The target is the ribosomal protein S18 acetylase RimI-like enzyme from Actinomycetota.

Target sequence: MHRDVIFAARRVDHPDAATMLNVFYREQVGRYGWAESVDLDPGNYEAPDGLFIVIYRDGVPVGCGGCRRFEPGSATFEIKKTYLVPQARGHGLGQRLLDVLEDTAERGGARRIILETGVRNDAALRLFTRNGYTPTARYVAGRDPAINRAFEKMMTRSPRTVTTEDAQSAIA

Starting binder sequence: METTEEIIEKYFEKHPELKEGYEKLKEEDPSKAQSFEKYIAAIEKVYENEDDEEDKKRIEEVDLGRLKQILKQ

Every structure and binding outcome here is a computational prediction, and none has been measured in the lab.

## Variant 1: positions 39 and 59

The first edits to the minibinder are Y to K at position 39 and I to Y at position 59. Y39, in helix 3, rests against the target's P135 and F151, while I59, in helix 4, meets the target's P145 and R149.

The predicted effect is negative, and the starting design remains the template, the best design so far on which each variant is built. The variant cannot be placed on the target with confidence. Lysine may suit the nonpolar patch poorly, or tyrosine may crowd the space that isoleucine fills.

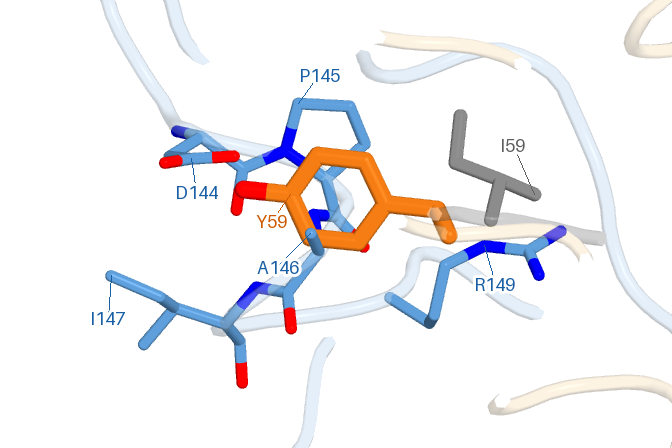
I to Y at position 59, overlaid on the template's pose near target P145 and R149, with the old side chain gray, the new one orange and target residues blue. Each close-up shows one of several predicted models, with close polar atoms joined by dashes; the text counts only contacts that most of the models share.

## Variant 2: positions 42 and 58

This variant combines A to S at position 42 with R to E at position 58. A42 only grazes target T134 and P135, and R58 forms a salt bridge with target D144.

Computed binding goes down, so neither edit stays. No reliable pose emerges. Reversing the charge beside D144 plausibly turns attraction into repulsion, though the serine could contribute too.

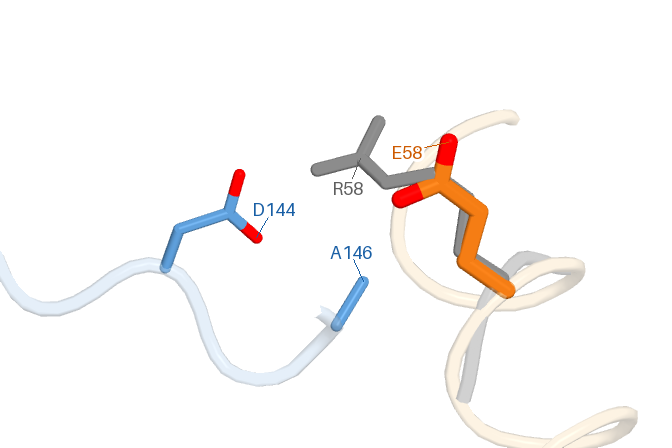
R to E at position 58, overlaid on the template's pose beside target D144 and A146.

## Variant 3: position 63

The single edit is D to F at position 63, where the aspartate in helix 4 pairs with the target's positively charged R149.

The variant underperforms in silico and is dropped. Its position on the target is uncertain. Phenylalanine is bulky and uncharged, so the lost salt bridge is a likely cause.

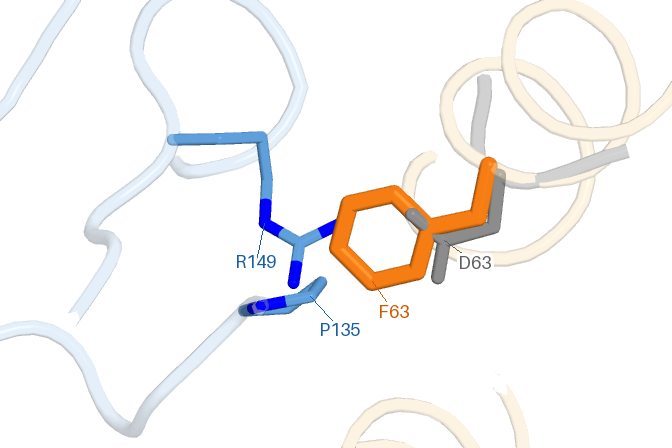
D to F at position 63, overlaid on the template's pose near target P135 and R149.

## Variant 4: positions 42 and 66

Here A to F at position 42 comes with R to I at position 66. A42 lightly brushes target T134 and P135, while R66 makes a salt bridge to target D122 and leans on L125.

This pair is inferior by the score, and the template stands. The prediction offers no dependable arrangement to inspect. A large ring may not fit where alanine sits, or the loss of the salt bridge may matter.

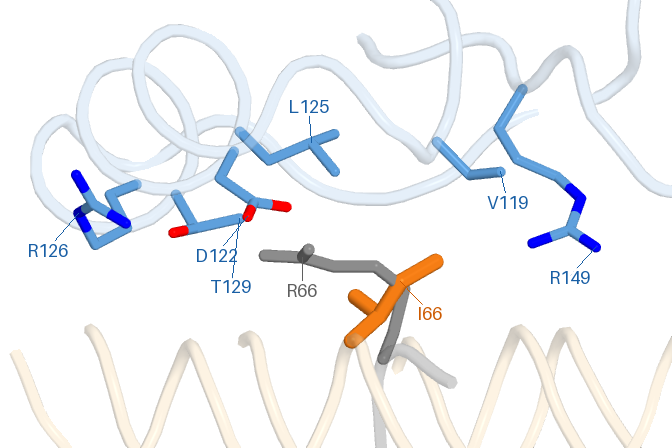
R to I at position 66, among target residues including D122, L125 and R149.

## Variant 5: position 32

The edit is K to M at position 32, in helix 3. The lysine has no lasting contact with the target.

The modelled interface improves, and this variant becomes the template. M32 lies against target R130. Nearby, binder S35 now touches target T129 and hydrogen bonds to its backbone, while binder R58 gains contact with target P145. Removing a positive charge near R130 probably lets the helix settle closer, with methionine fitting along the arginine's carbon chain.

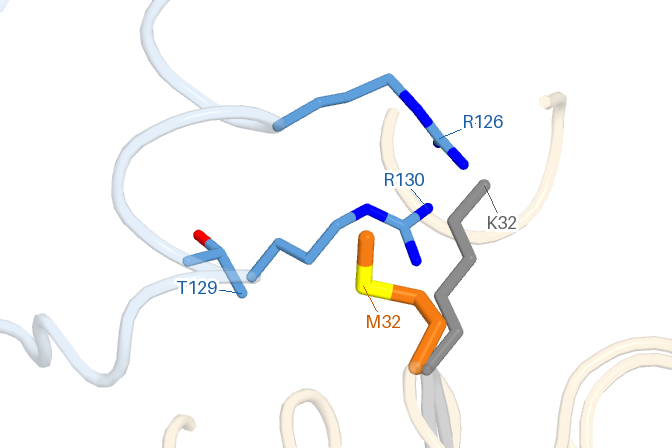
K to M at position 32 near target R126, T129 and R130, with the old binder overlaid on the new pose.

## Variant 6: positions 29 and 70

The edits are D to L at position 29 and I to L at position 70. D29 sits in a loop with no consistent target partner. I70, in helix 4, contacts target L125 and makes a backbone hydrogen bond to target R126.

Computed binding goes down sharply, and both edits are discarded. With no trustworthy pose, the cause is open. The aspartate's charge may help near the target's arginines, or position 70 may depend on isoleucine's particular branching.

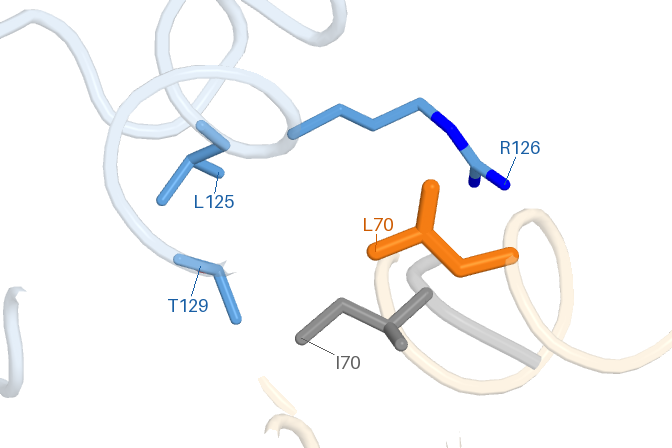
I to L at position 70, with target L125, R126 and T129.

## Variant 7: positions 69 and 73

This variant makes Q to S at position 69 and Q to V at position 73. Q69 hydrogen bonds to target D122 and sits against both it and L125. Q73, the binder's last residue, touches target R126.

The predicted effect is about neutral, so the template is kept. S69 retains the hydrogen bond, V73 has no regular contact, and binder K72 comes close to the like charge of target R126. The glutamines' extra packing appears to matter little.

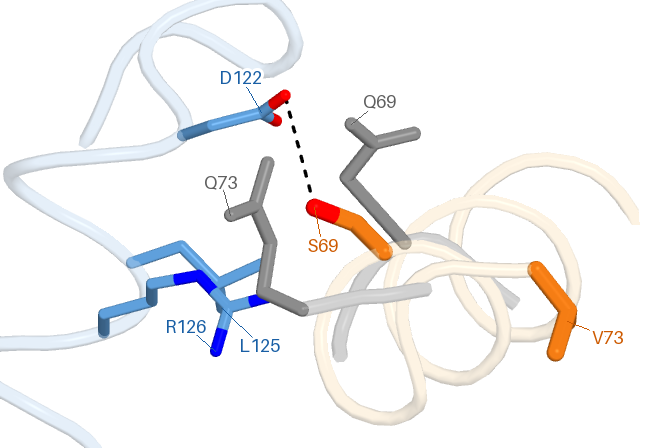
Q to S at position 69 and Q to V at position 73, with target D122, L125 and R126.

## Variant 8: positions 32 and 50

Next, M to Y at position 32 is paired with E to Q at position 50. M32 rests on target R130, and E50, in a loop, forms a salt bridge with target R138.

The modelled interface deteriorates badly, and neither edit is carried forward. The binder finds no convincing placement. Glutamine keeps glutamate's shape but lacks its charge, which could loosen the hold on R138, although this variant cannot separate that from the tyrosine's effect.

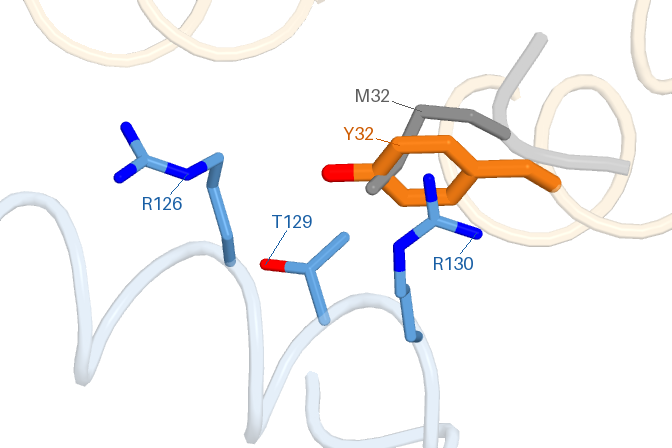
M to Y at position 32, with target R126, T129 and R130.

## Variant 9: positions 50 and 70

The edits are E to D at position 50 and I to Y at position 70. E50 pairs with target R138, while I70 touches target L125 and has a backbone hydrogen bond to R126.

By the score this variant is far inferior, leaving the template as it is. Its docking is unresolved. Aspartate keeps the charge but may be too short to reach R138, and tyrosine may be too large beside L125.

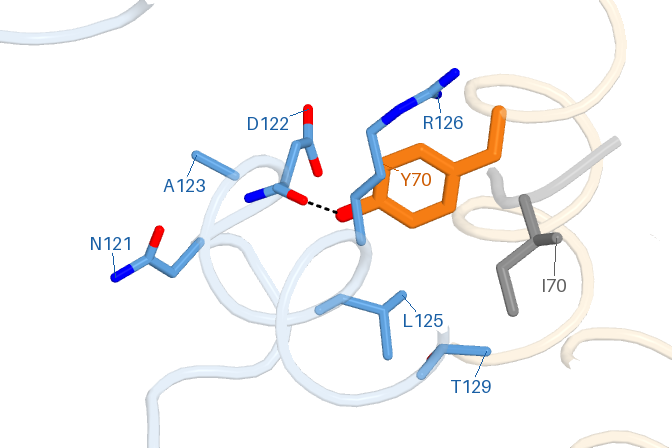
I to Y at position 70, among target residues including L125, R126 and T129.

## Variant 10: position 63

D to F at position 63 is now made in the template carrying M32. Here too, D63 forms a salt bridge with target R149.

The predicted effect is strongly negative, and the aspartate stays. Again no credible complex appears. Since this edit alone hurts in both backgrounds, the charge pair with R149 looks important.

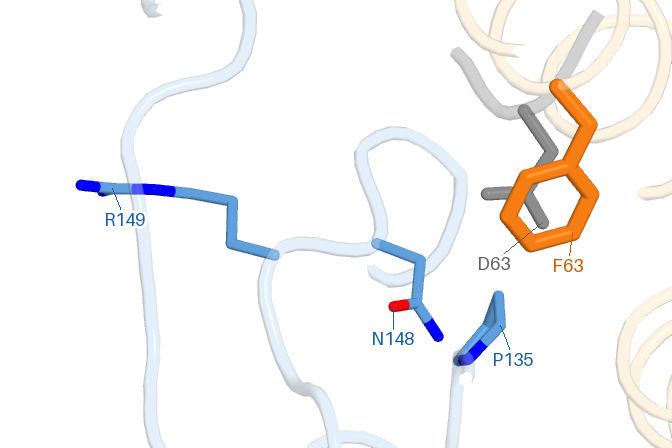
D to F at position 63, with target P135, N148 and R149.

## Variant 11: positions 2 and 66

This variant joins E to L at position 2 with R to I at position 66. E2 makes no persistent contact. In the current template, R66 hydrogen bonds to target T117 and the backbone of G118, and lies against V119 and L125.

Computed binding goes up substantially, and both edits enter the template. L2 still has no stable partner, whereas I66 nestles against target L125 and R149. Binder I70 shifts from target L125 to T129.

Position 66 is the likelier contributor, though it is not isolated: isoleucine offers nonpolar packing and removes a positive charge near R149. That also casts suspicion on the phenylalanine in variant 4, albeit in a different template.

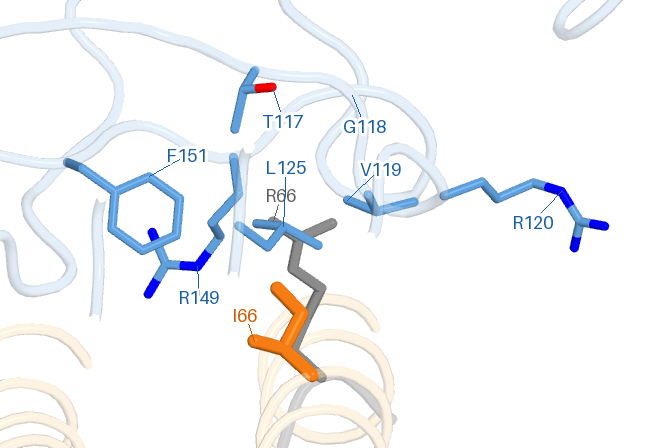
R to I at position 66, among target residues including T117, V119, L125 and R149.

## Variant 12: position 73

The edit is Q to R at position 73. In this template the terminal glutamine only skims target R126.

The variant performs about the same in silico, so Q73 remains. Arginine makes equally marginal contact with R126, which suggests that the chain end is too loosely engaged for its charge to count.

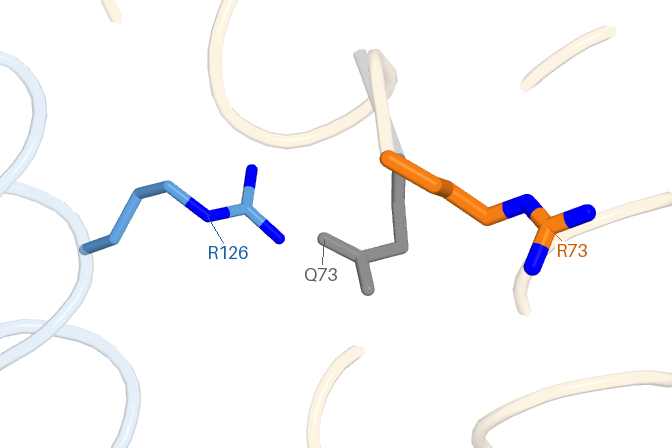
Q to R at position 73, beside target R126.

## Variant 13: positions 39 and 66

Here the edits are Y to L at position 39 and I to L at position 66. Y39 sits against target P135 and F151, and I66 against target L125 and R149.

The modelled interface deteriorates, and the template holds. L39 touches target T129 and P135 but loses F151, L66 trades target R149 for V119, and binder Q69 picks up target L125. Both side chains are nonpolar, so reach and shape probably explain the difference, with either edit possibly responsible.

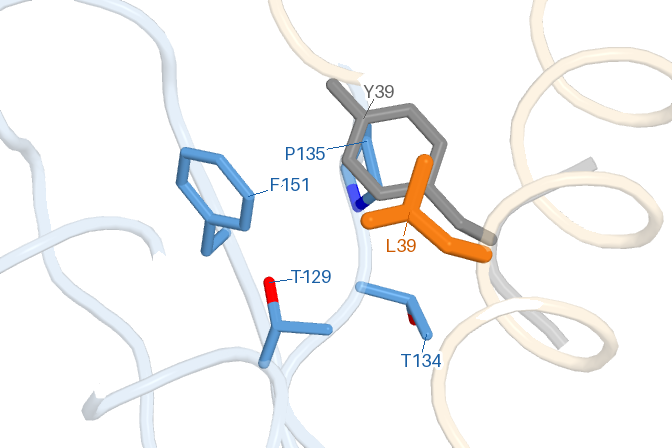
Y to L at position 39, with target T129, T134, P135 and F151.

## Variant 14: positions 32 and 35

Both edits lie in helix 3: M to Y at position 32 and S to N at position 35. M32 contacts target R126 and R130, while S35 touches target T129 and hydrogen bonds to its backbone.

This variant outperforms the template in silico and replaces it. Y32 hydrogen bonds to T129 and lies across T129 and R130. N35 bonds to the backbone of both, and binder Y39 gains contact with T129.

The richer hydrogen bonding at the end of this target helix may explain the gain, though neither edit can be credited alone. Because Y32 is accommodated here, the lost charge at position 50 becomes the likelier problem in variant 8.

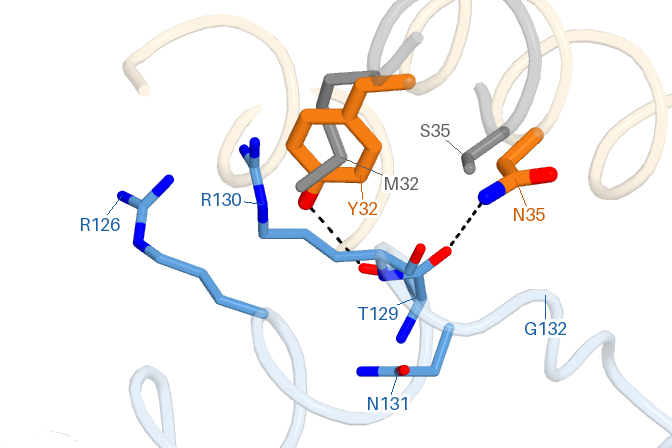
M to Y at position 32 and S to N at position 35, near target residues including T129 and R130.

## Variant 15: positions 46 and 72

This variant has V to Y at position 46 and K to Q at position 72. V46, in helix 3, meets target T136, while K72, in helix 4, has no settled contact.

Computed binding goes down, and the edits are set aside. Y46 touches target T136 and A137, and Q72 just reaches target R126. These contacts do not explain the decline.

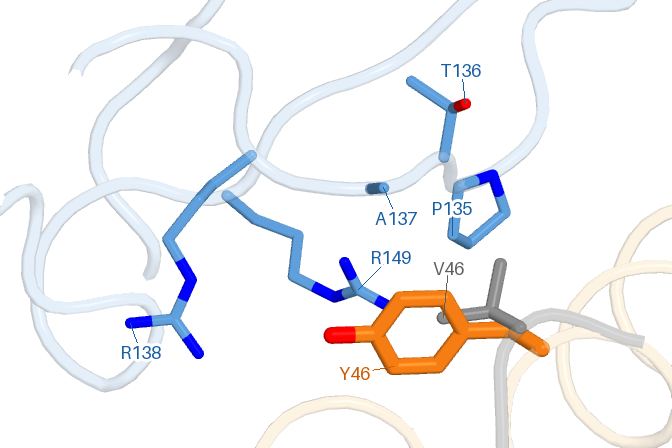
V to Y at position 46, near target residues including T136, A137 and R138.

## Variant 16: position 39

The edit is Y to R at position 39, where the tyrosine lies against target T129, P135 and F151.

The variant underperforms by a wide margin in silico, so Y39 is retained. No well-defined complex is predicted. Arginine puts a flexible, charged side chain on a largely nonpolar patch. Together with the lysine and leucine variants, this suggests that the site prefers a broad aromatic ring that reaches F151.

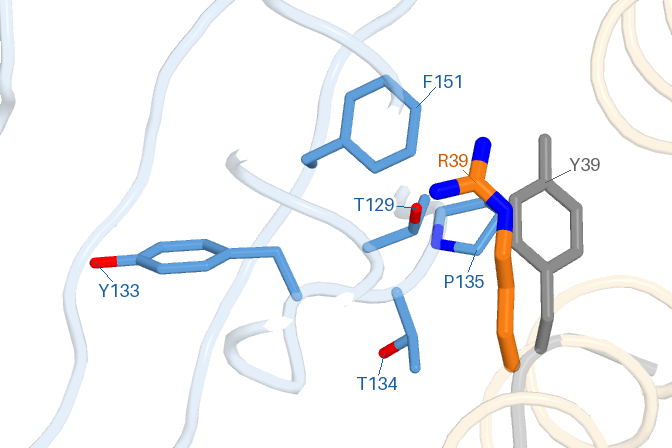
Y to R at position 39, overlaid on the template's pose near target T129, P135 and F151.

## The final design and what the target wants

The best design is variant 14, which is far superior to the start by the score and has a confidently predicted interface. It carries E to L at position 2, K to Y at position 32 (by way of M), S to N at position 35 and R to I at position 66.

Final binder sequence: MLTTEEIIEKYFEKHPELKEGYEKLKEEDPSYAQNFEKYIAAIEKVYENEDDEEDKKRIEEVDLGILKQILKQ

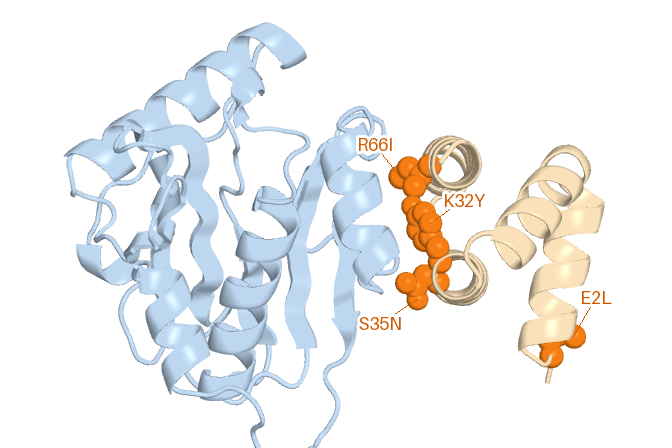
The whole final complex, with the target pale blue, the binder pale orange and side chains that differ from the start as orange spheres.

The predictions favor a closely fitted nonpolar core on helices 3 and 4. Binder Y39 supplies an aromatic ring against target T129, P135 and F151, while the smaller A42, I43 and V46 follow target T134, P135 and T136. On helix 4, I59 meets target P145, V62 meets V119 and A146, I66 meets L125 and R149, and I70 meets T129.

Around that core, they favor acidic side chains facing the target's arginines: D63 with R149, E50 and D55 with R138, and D29 with R130. Of these, only D63 is tested alone. Hydrogen bonding side chains complete the interface, with binder Y32 and N35 at target T129 and R130, and binder Q69 at target D122, where serine also seems tolerated. Position 73 appears permissive.

The clearest things to avoid are a positive charge at position 39 and a bulky nonpolar replacement for D63. Paired edits also argue, less firmly, against neutralizing or shortening E50, removing the charge of D29, reversing that of R58, putting large rings at positions 42, 46, 59 or 70, and treating leucine as interchangeable with isoleucine at positions 66 and 70.